Side-chain choices for a minibinder against a RES domain protein

This site on a RES domain-containing protein from Bacteroidota poses a mixed chemical problem. Methionines and prolines lie among charged side chains and exposed loop backbone, so a binder has to cover nonpolar patches without leaving the neighboring polar groups short of partners. Every structure and binding effect described here is computed, and none is measured.

Target sequence: MIVYRISREAYANDLSGKGAMLYGARWNSKGKPALYTAASISLAMLEVAVHINPIKVPKDLQLVKIQVPELLIKKVPMEDLDPSWKESPPSHFTQDIGDEFLLERKYFILQVPSAVVPEENNYIINPMHPQFDNLEILSISPLRFDARLFP

Starting binder, 92 residues: PSEEELQKILDRAMSIVDILVEKVKKQPKYADLFYLMVQARRVVKKRLKNGGSGIDIIYELLDIIEDLANSDDYQEFLNKKERIKELIKALQ

This is the structural model for those sequences.
Amino acid sequence: MIVYRISREAYANDLSGKGAMLYGARWNSKGKPALYTAASISLAMLEVAVHINPIKVPKDLQLVKIQVPELLIKKVPMEDLDPSWKESPPSHFTQDIGDEFLLERKYFILQVPSAVVPEENNYIINPMHPQFDNLEILSISPLRFDARLFP
Amino acid sequence: PSEEELQKILDRAMSIVDILVEKVKKQPKYADLFYLMVQARRVVKKRLKNGGSGIDIIYELLDIIEDLANSDDYQEFLNKKERIKELIKALQ
């Protein structure tokens, strides 16, 4: 399957999940590497846009298209989630789910609802899983947001 | 290399990843070594699946990263960083 990630030019080739490991994210606590990807380009754009300072929109964003082996997928159904799962900053609830997935290494991919568009999915890929070595970057290309998105 | 030797190399590579994840938790400055190890795993696996050429390079690469993972010498990592990149490139 093809998944999408938007990053700064300096990190576009970095699939290690280093950023999530250093800072934590919605589905992992600090110290656990995780690669965050989106099901579509538009979803990837929205996931980045909600964190952009509208005064200082980065000019070096890159769209990364990644081929991922479509196997060993754990699905997190919306009905299993505490109503607070979309809160910002992330709660321990969603981090505990992701941490278990990452440490168990039984599954390669965690399919989660997007906190931005809950009817759509993001894919958390485990860099510690043996299948991770089969990821391939299909393309890296410049990405620009339409200026009307940041009035 | 035999299938058994292949699997031992891959198991060793995963063991080094585990050490580095714990190391980065304690010393975030080692995050770039973790990144290099993830790159190293990918090129090593491809080489081993394609007939295993460059086995000497594979052992040197894993030896260097494993020694750095098990030491507290950040300056030695900075000194070896370019050598690690060279070895990864040689396996690509």

The binder meets the target with its first two helices. Each design is made from the best one so far, called the reference, and is compared with it.

The first design, L6V/Y35N, is predicted to bind better than the start. Binder position 6, in helix 1, has no lasting target contact as either leucine or valine. In helix 2, Tyr35 lies against target Asp14 and Ser16, and asparagine keeps both contacts while adding a hydrogen bond to Asp14. That makes position 35 the likelier source of the gain, though the replacements are not tested separately. Both are carried forward.

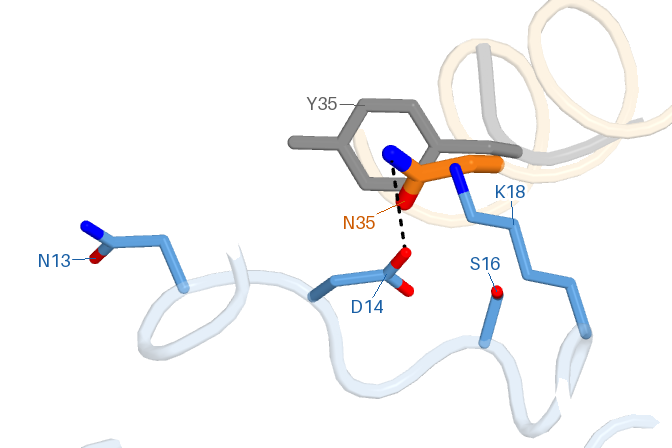
Y35N beside target Asn13, Asp14, Ser16 and Lys18, with the old side chain gray, the new one orange and target residues blue. Dashes in these pictures mark polar contacts in a single prediction; the text follows the consensus of the predictions, so the two can differ.

A31S gives a predicted loss and is not kept. Binder Ala31, in helix 2, rests against Lys18 and Leu22 of a target helix, and serine touches the same residues. The contacts alone do not explain the difference, but a hydroxyl may be poorly suited to sitting among those hydrocarbon groups.

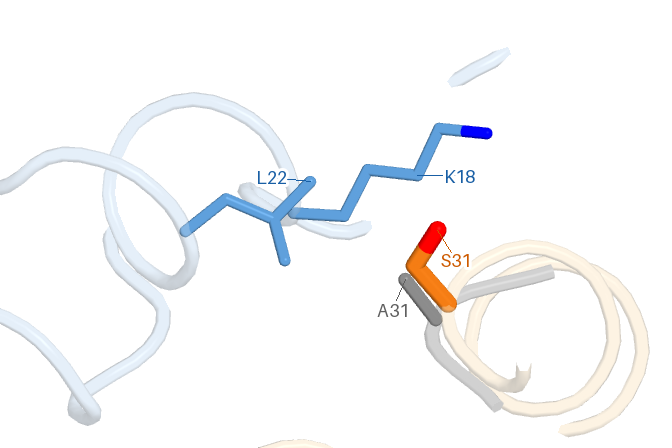
A31S beside target Lys18 and Leu22.

With D32E, predicted binding is much weaker. Binder Asp32, in helix 2, forms a salt bridge with target Lys18, whereas glutamate only grazes it. The hydrogen bond from binder Asn35 to target Asp14 also disappears. Since the charge is unchanged, the extra methylene probably puts the carboxylate in a less useful place. Asp32 stays.

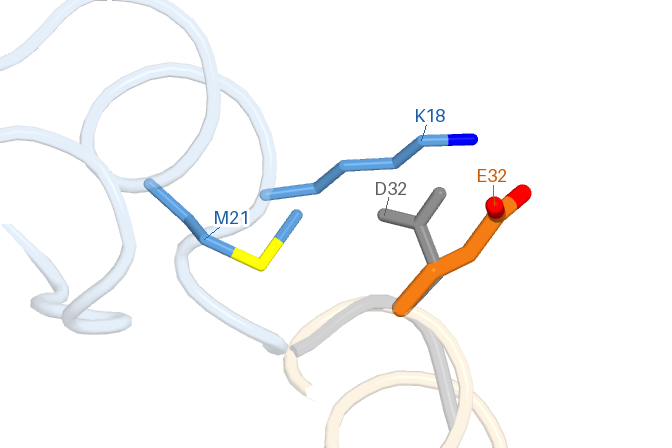
D32E near target Lys18 and Met21, with the old binder laid onto the new pose.

K25T is predicted to impair binding, so the reference stands. Lys25, in binder helix 1, lies against target loop residue Gly31, which threonine hardly reaches. Binder Met14 also loses target Pro130, and binder Asn35 no longer sits snugly against target Asp14. Threonine branches at its beta carbon, a shape helices tend to disfavor, which might account for these wider changes.

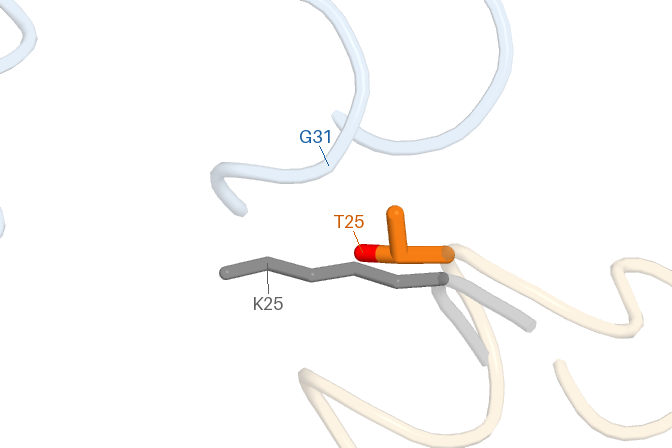
K25T beside target Gly31.

The V24L design is far less likely to bind, by the model. Binder Val24, in helix 1, contacts target Met21, but leucine gives that up and merely brushes target Gly31 and Pro33. Binder Met14, Val21 and Lys25 all lose contacts, while Ala31, Phe34 and Asn35 on helix 2 gain some. The longer side chain seems to tip the binder at the expense of helix 1, and valine is retained.

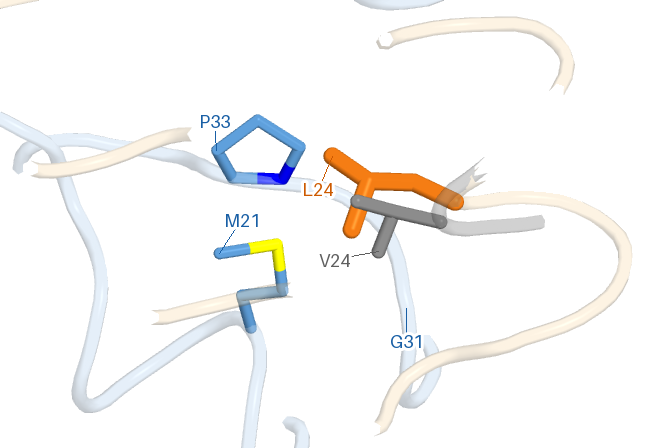
V24L near target Met21, Gly31 and Pro33, with the old binder laid onto the new pose.

V38N brings a large predicted loss and is dropped. Binder Val38, in helix 2, sits against target Ser16 and Phe132. Asparagine does too, and new contacts even appear from binder Val17 to target Met128 and from binder Arg41 to Phe132. A plausible cost is that the amide must shed water beside an aromatic ring with no hydrogen bond in return.

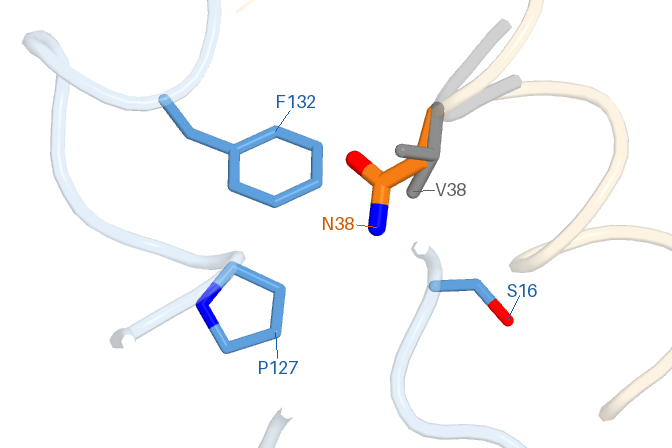
V38N among target Ser16, Pro127 and Phe132.

The design carrying R41N is predicted to bind far worse. In the reference, Arg41 reaches from binder helix 2 to form a salt bridge with target Asp133 and hydrogen bonds to the backbone of target Pro127 and His129. Asparagine yields no reliable placement of the binder, so its contacts cannot be described. It presumably lacks both the reach and the charge for this job, and arginine stays.

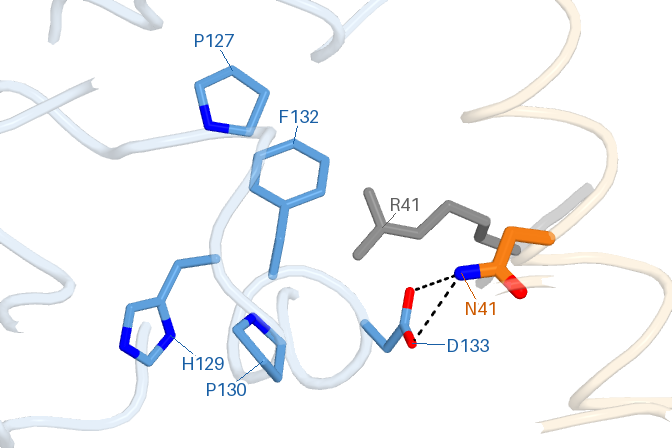
R41N with target Pro127, His129, Pro130, Phe132 and Asp133.

N35A brings a large predicted gain and becomes the reference. Binder Asn35 hydrogen-bonds to target Asp14 and lies against Ser16, while alanine only skims target Asp14, Ser16 and Lys18. The thinner contacts do not explain the gain. Alanine may help by stabilizing helix 2 or relieving crowding, and an interface hydrogen bond can be worth little when it simply replaces bonds to water.

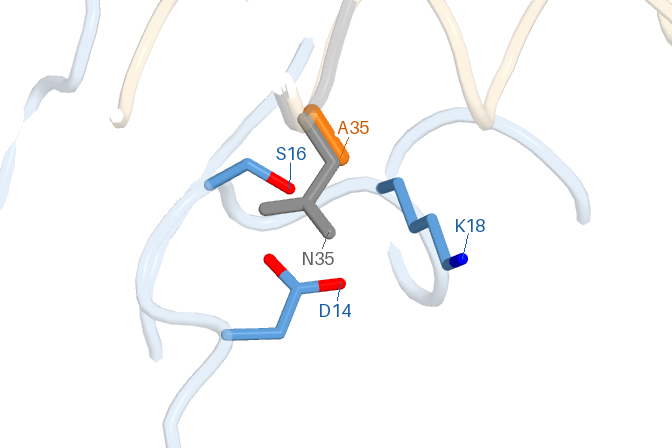
N35A beside target Asp14, Ser16 and Lys18.

R41Q is predicted to impair binding severely and is set aside. Binder Arg41 here pairs with target Asp133 and bonds to the Pro127 backbone, whereas glutamine holds no consistent contact. Binder Met14 also leaves target Met128 and Pro130, and new contacts from binder Val17 and Arg42 do not compensate. Even an amide longer than asparagine appears unable to stand in for the charged guanidinium group.

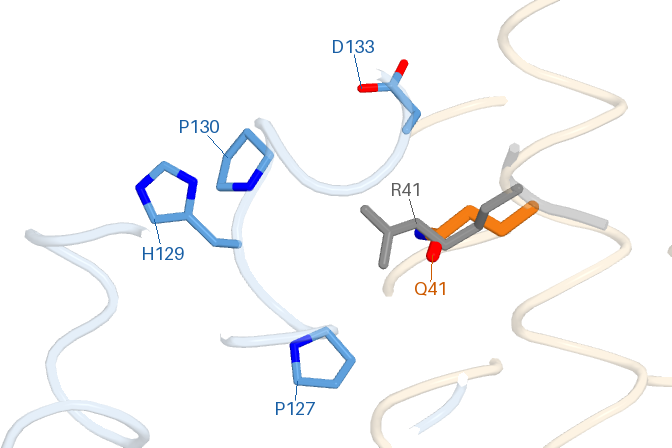
R41Q with target Pro127, His129, Pro130 and Asp133.

K45R leaves predicted binding about the same. Lys45, in binder helix 2, touches target Asp133. Arginine adds a salt bridge to it, and binder Lys49 gains a hydrogen bond to target Asn134. Asp133 is already paired with binder Arg41, so another positive partner may have little to offer. The reference keeps lysine.

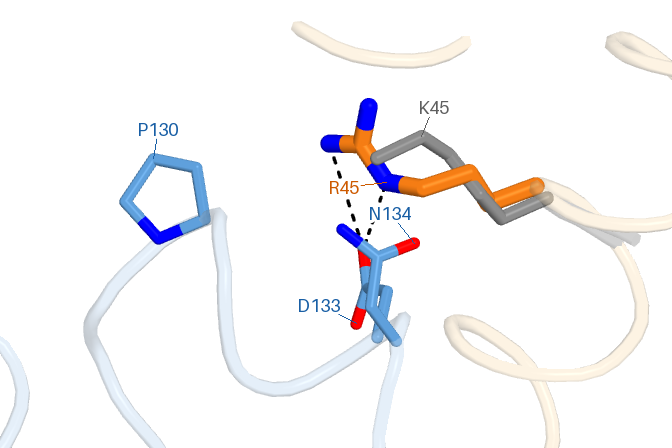
K45R near target Pro130, Asp133 and Asn134.

For F34I/K45L, predicted binding is far weaker, and neither helix 2 replacement is kept. Binder Phe34 spans target Ser16, Met21 and Pro33, whereas isoleucine meets Pro33 and Met128. Leu45 still touches target Asp133, as lysine does. The binder shifts, its Val21 trading target Pro33 for Arg105 and its Val24 losing target Met21. Loss of the broad ring is a reasonable suspect, but removing a positive charge beside Asp133 could also contribute.

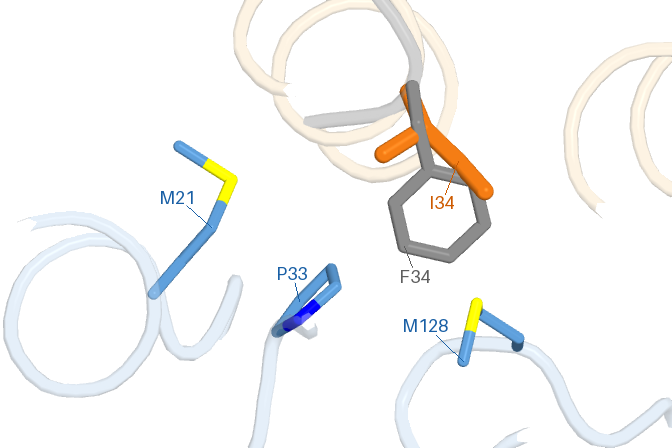
F34I near target Met21, Pro33 and Met128, with the old binder laid onto the new pose.

K25A/K80R makes no clear difference to predicted binding, and the reference is unchanged. Binder position 80, in helix 4, has no persistent target contact before or after. Ala25 gives up lysine's contact with target Gly31, while binder Val21 picks up target Met21. The Gly31 contact therefore looks dispensable, suggesting that the loss with threonine has another cause.

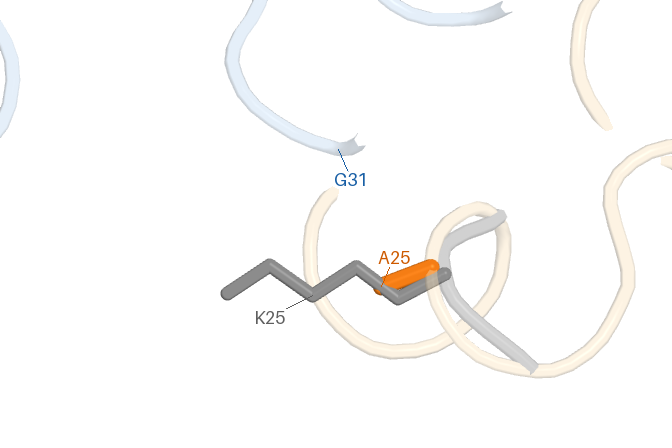
K25A beside target Gly31.

V17S is predicted to improve binding and is carried forward. Binder Val17, in helix 1, scarcely meets target Met128, yet the smaller serine settles against it. Binder Phe34 now reaches Met128 too, and binder Arg42 bonds to the backbone of target Leu135, although binder Met14 loses target Pro130. Serine shows no hydrogen bond to the target, so its smaller size may be what allows a better fit.

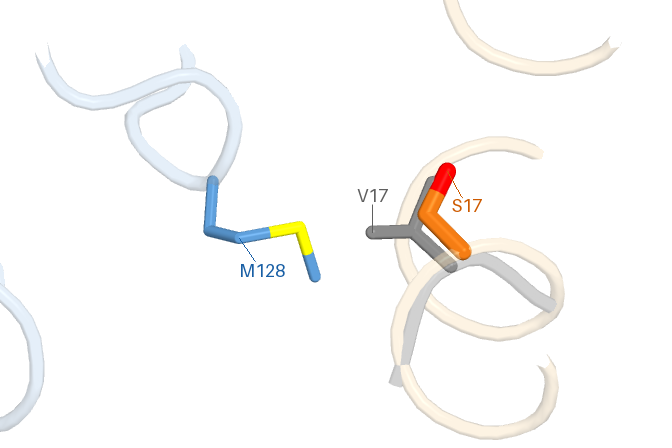
V17S beside target Met128.

With D32Y, the design is less likely to bind, by the model. Tyrosine exchanges the salt bridge from binder Asp32 to target Lys18 for a glancing contact, and binder Arg42 loses its bond to target Leu135. Taken with the glutamate result, this suggests that Lys18 is best met by a negative charge on a short side chain. Aspartate remains.

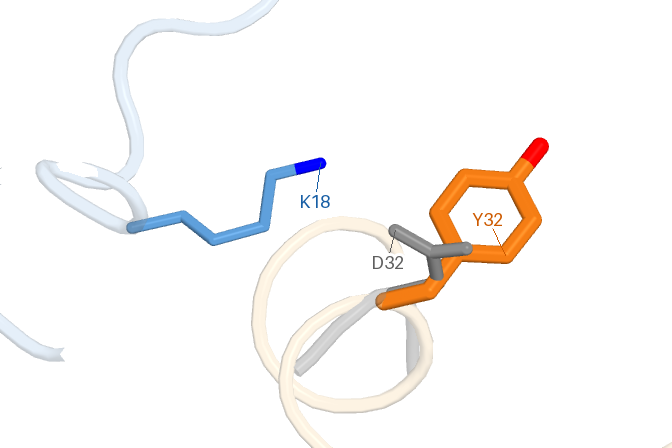
D32Y beside target Lys18.

S17F produces a large predicted loss, so serine stays. Like binder Ser17, phenylalanine contacts target Met128, and it also reaches Pro127. However, binder Met14, Val21 and Phe34 all lose their hold on Met128. The ring appears to act as a wedge, making its own contacts while keeping its neighbors off the methionine.

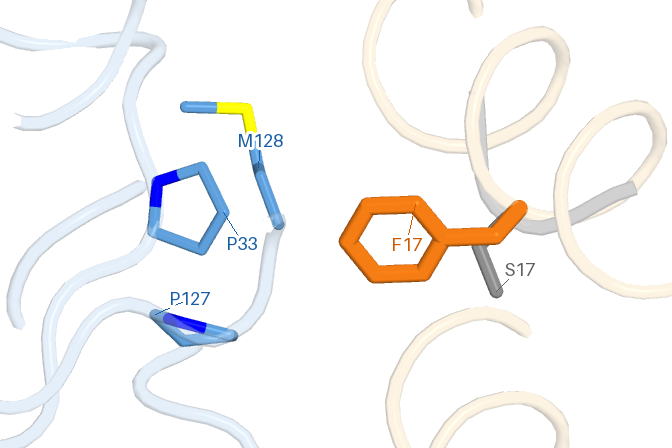
S17F among target Pro33, Pro127 and Met128.

The V24N design is predicted to bind about as well as the reference and is not adopted. Asparagine preserves binder Val24's contact with target Met21, although the bond from binder Arg42 to target Leu135 is lost. Set beside leucine, this suggests that keeping the fit against Met21 matters more here than being nonpolar.

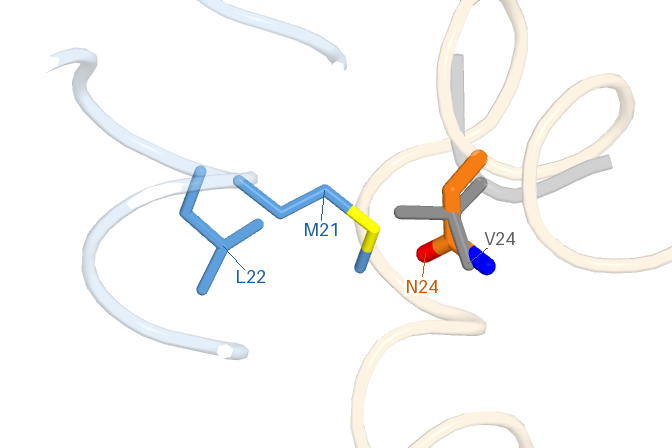
V24N beside target Met21 and Leu22.

Predicted binding is essentially unchanged by K25Y/R42V, and the reference stands. Binder Tyr25 lies against target Gly31, as lysine does. In helix 2, Arg42 touches target Asp133 and bonds to the Leu135 backbone, while valine has only faint contact with those residues and Phe132. That hydrogen bond seems to matter little, unless the replacements offset each other.

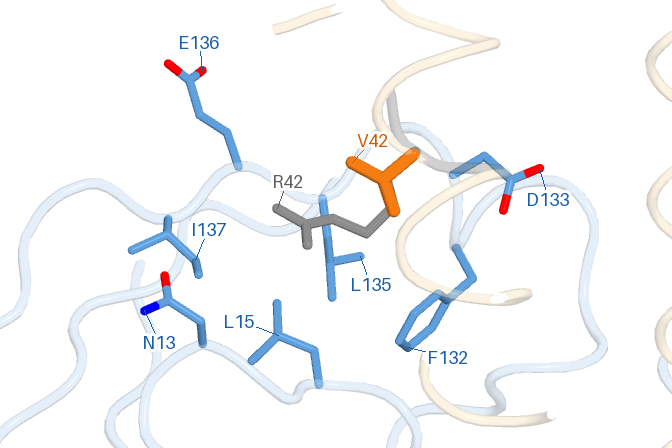
R42V with nearby target residues including Phe132, Asp133 and Leu135.

V24I/R41A is predicted to bind much worse, and neither replacement is kept. Binder Ile24 maintains valine's contact with target Met21. Ala41 loses arginine's salt bridge to target Asp133 and its bond to the Pro127 backbone, and binder Lys45 loses a hydrogen bond to target Asn134. The earlier single replacements at position 41 point to the missing arginine, though an effect of isoleucine cannot be excluded.

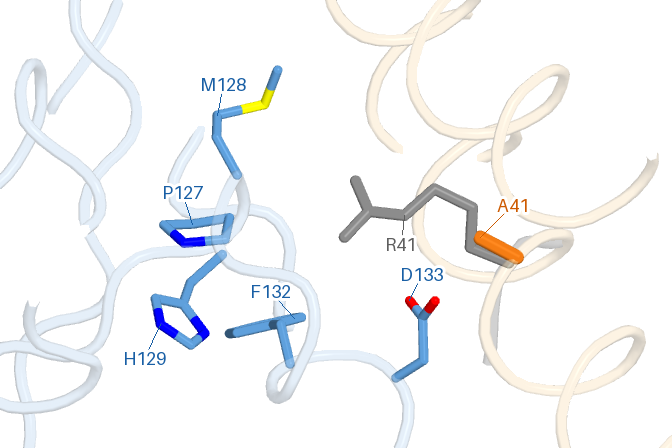
R41A with target Pro127, Met128, His129, Phe132 and Asp133.

The best design overall is L6V/V17S/Y35A relative to the start. It is predicted to bind far better than the starting binder, and its interface is modelled with confidence.

Final sequence: PSEEEVQKILDRAMSISDILVEKVKKQPKYADLFALMVQARRVVKKRLKNGGSGIDIIYELLDIIEDLANSDDYQEFLNKKERIKELIKALQ

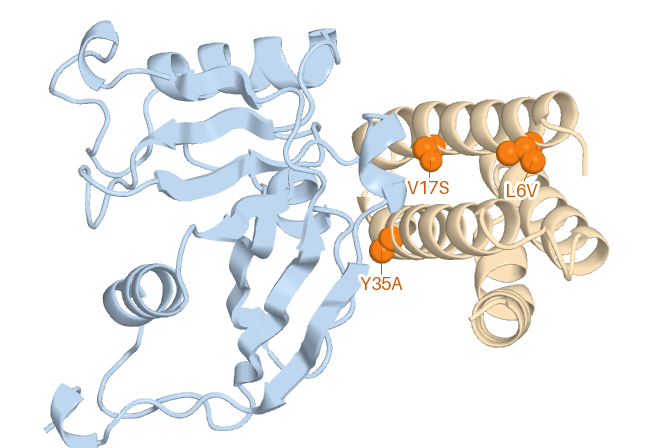
The whole final complex, with the target pale blue, the binder pale orange and side chains that differ from the start as orange spheres.

For this target, the predictions favor well-placed charges on either side of a nonpolar center on binder helix 2. Arg41 supplies the length and charge to engage target Asp133 and the nearby loop backbone, while the short Asp32 pairs with target Lys18. Between them, binder Val38 offers a nonpolar surface to target Phe132, and binder Phe34 spans target Ser16, Met21, Pro33 and Met128, though the evidence for that ring comes only from a paired replacement. On helix 1, Met14, Ser17 and Val21 gather around target Met128, and Asp18, which is never varied, forms a salt bridge with target Arg105.

Around these contacts, the predictions favor small binder side chains: serine at 17, alanine at 31 and 35, and valine or asparagine at 24. Positions 25 and 42 appear more permissive, apart from threonine at 25, and 45 accepts lysine or arginine. The predictions argue against shortening and neutralizing Arg41, lengthening Asp32, putting polar groups at 31 or 38, and adding a ring at 17 or leucine at 24, even when such a replacement creates new contacts.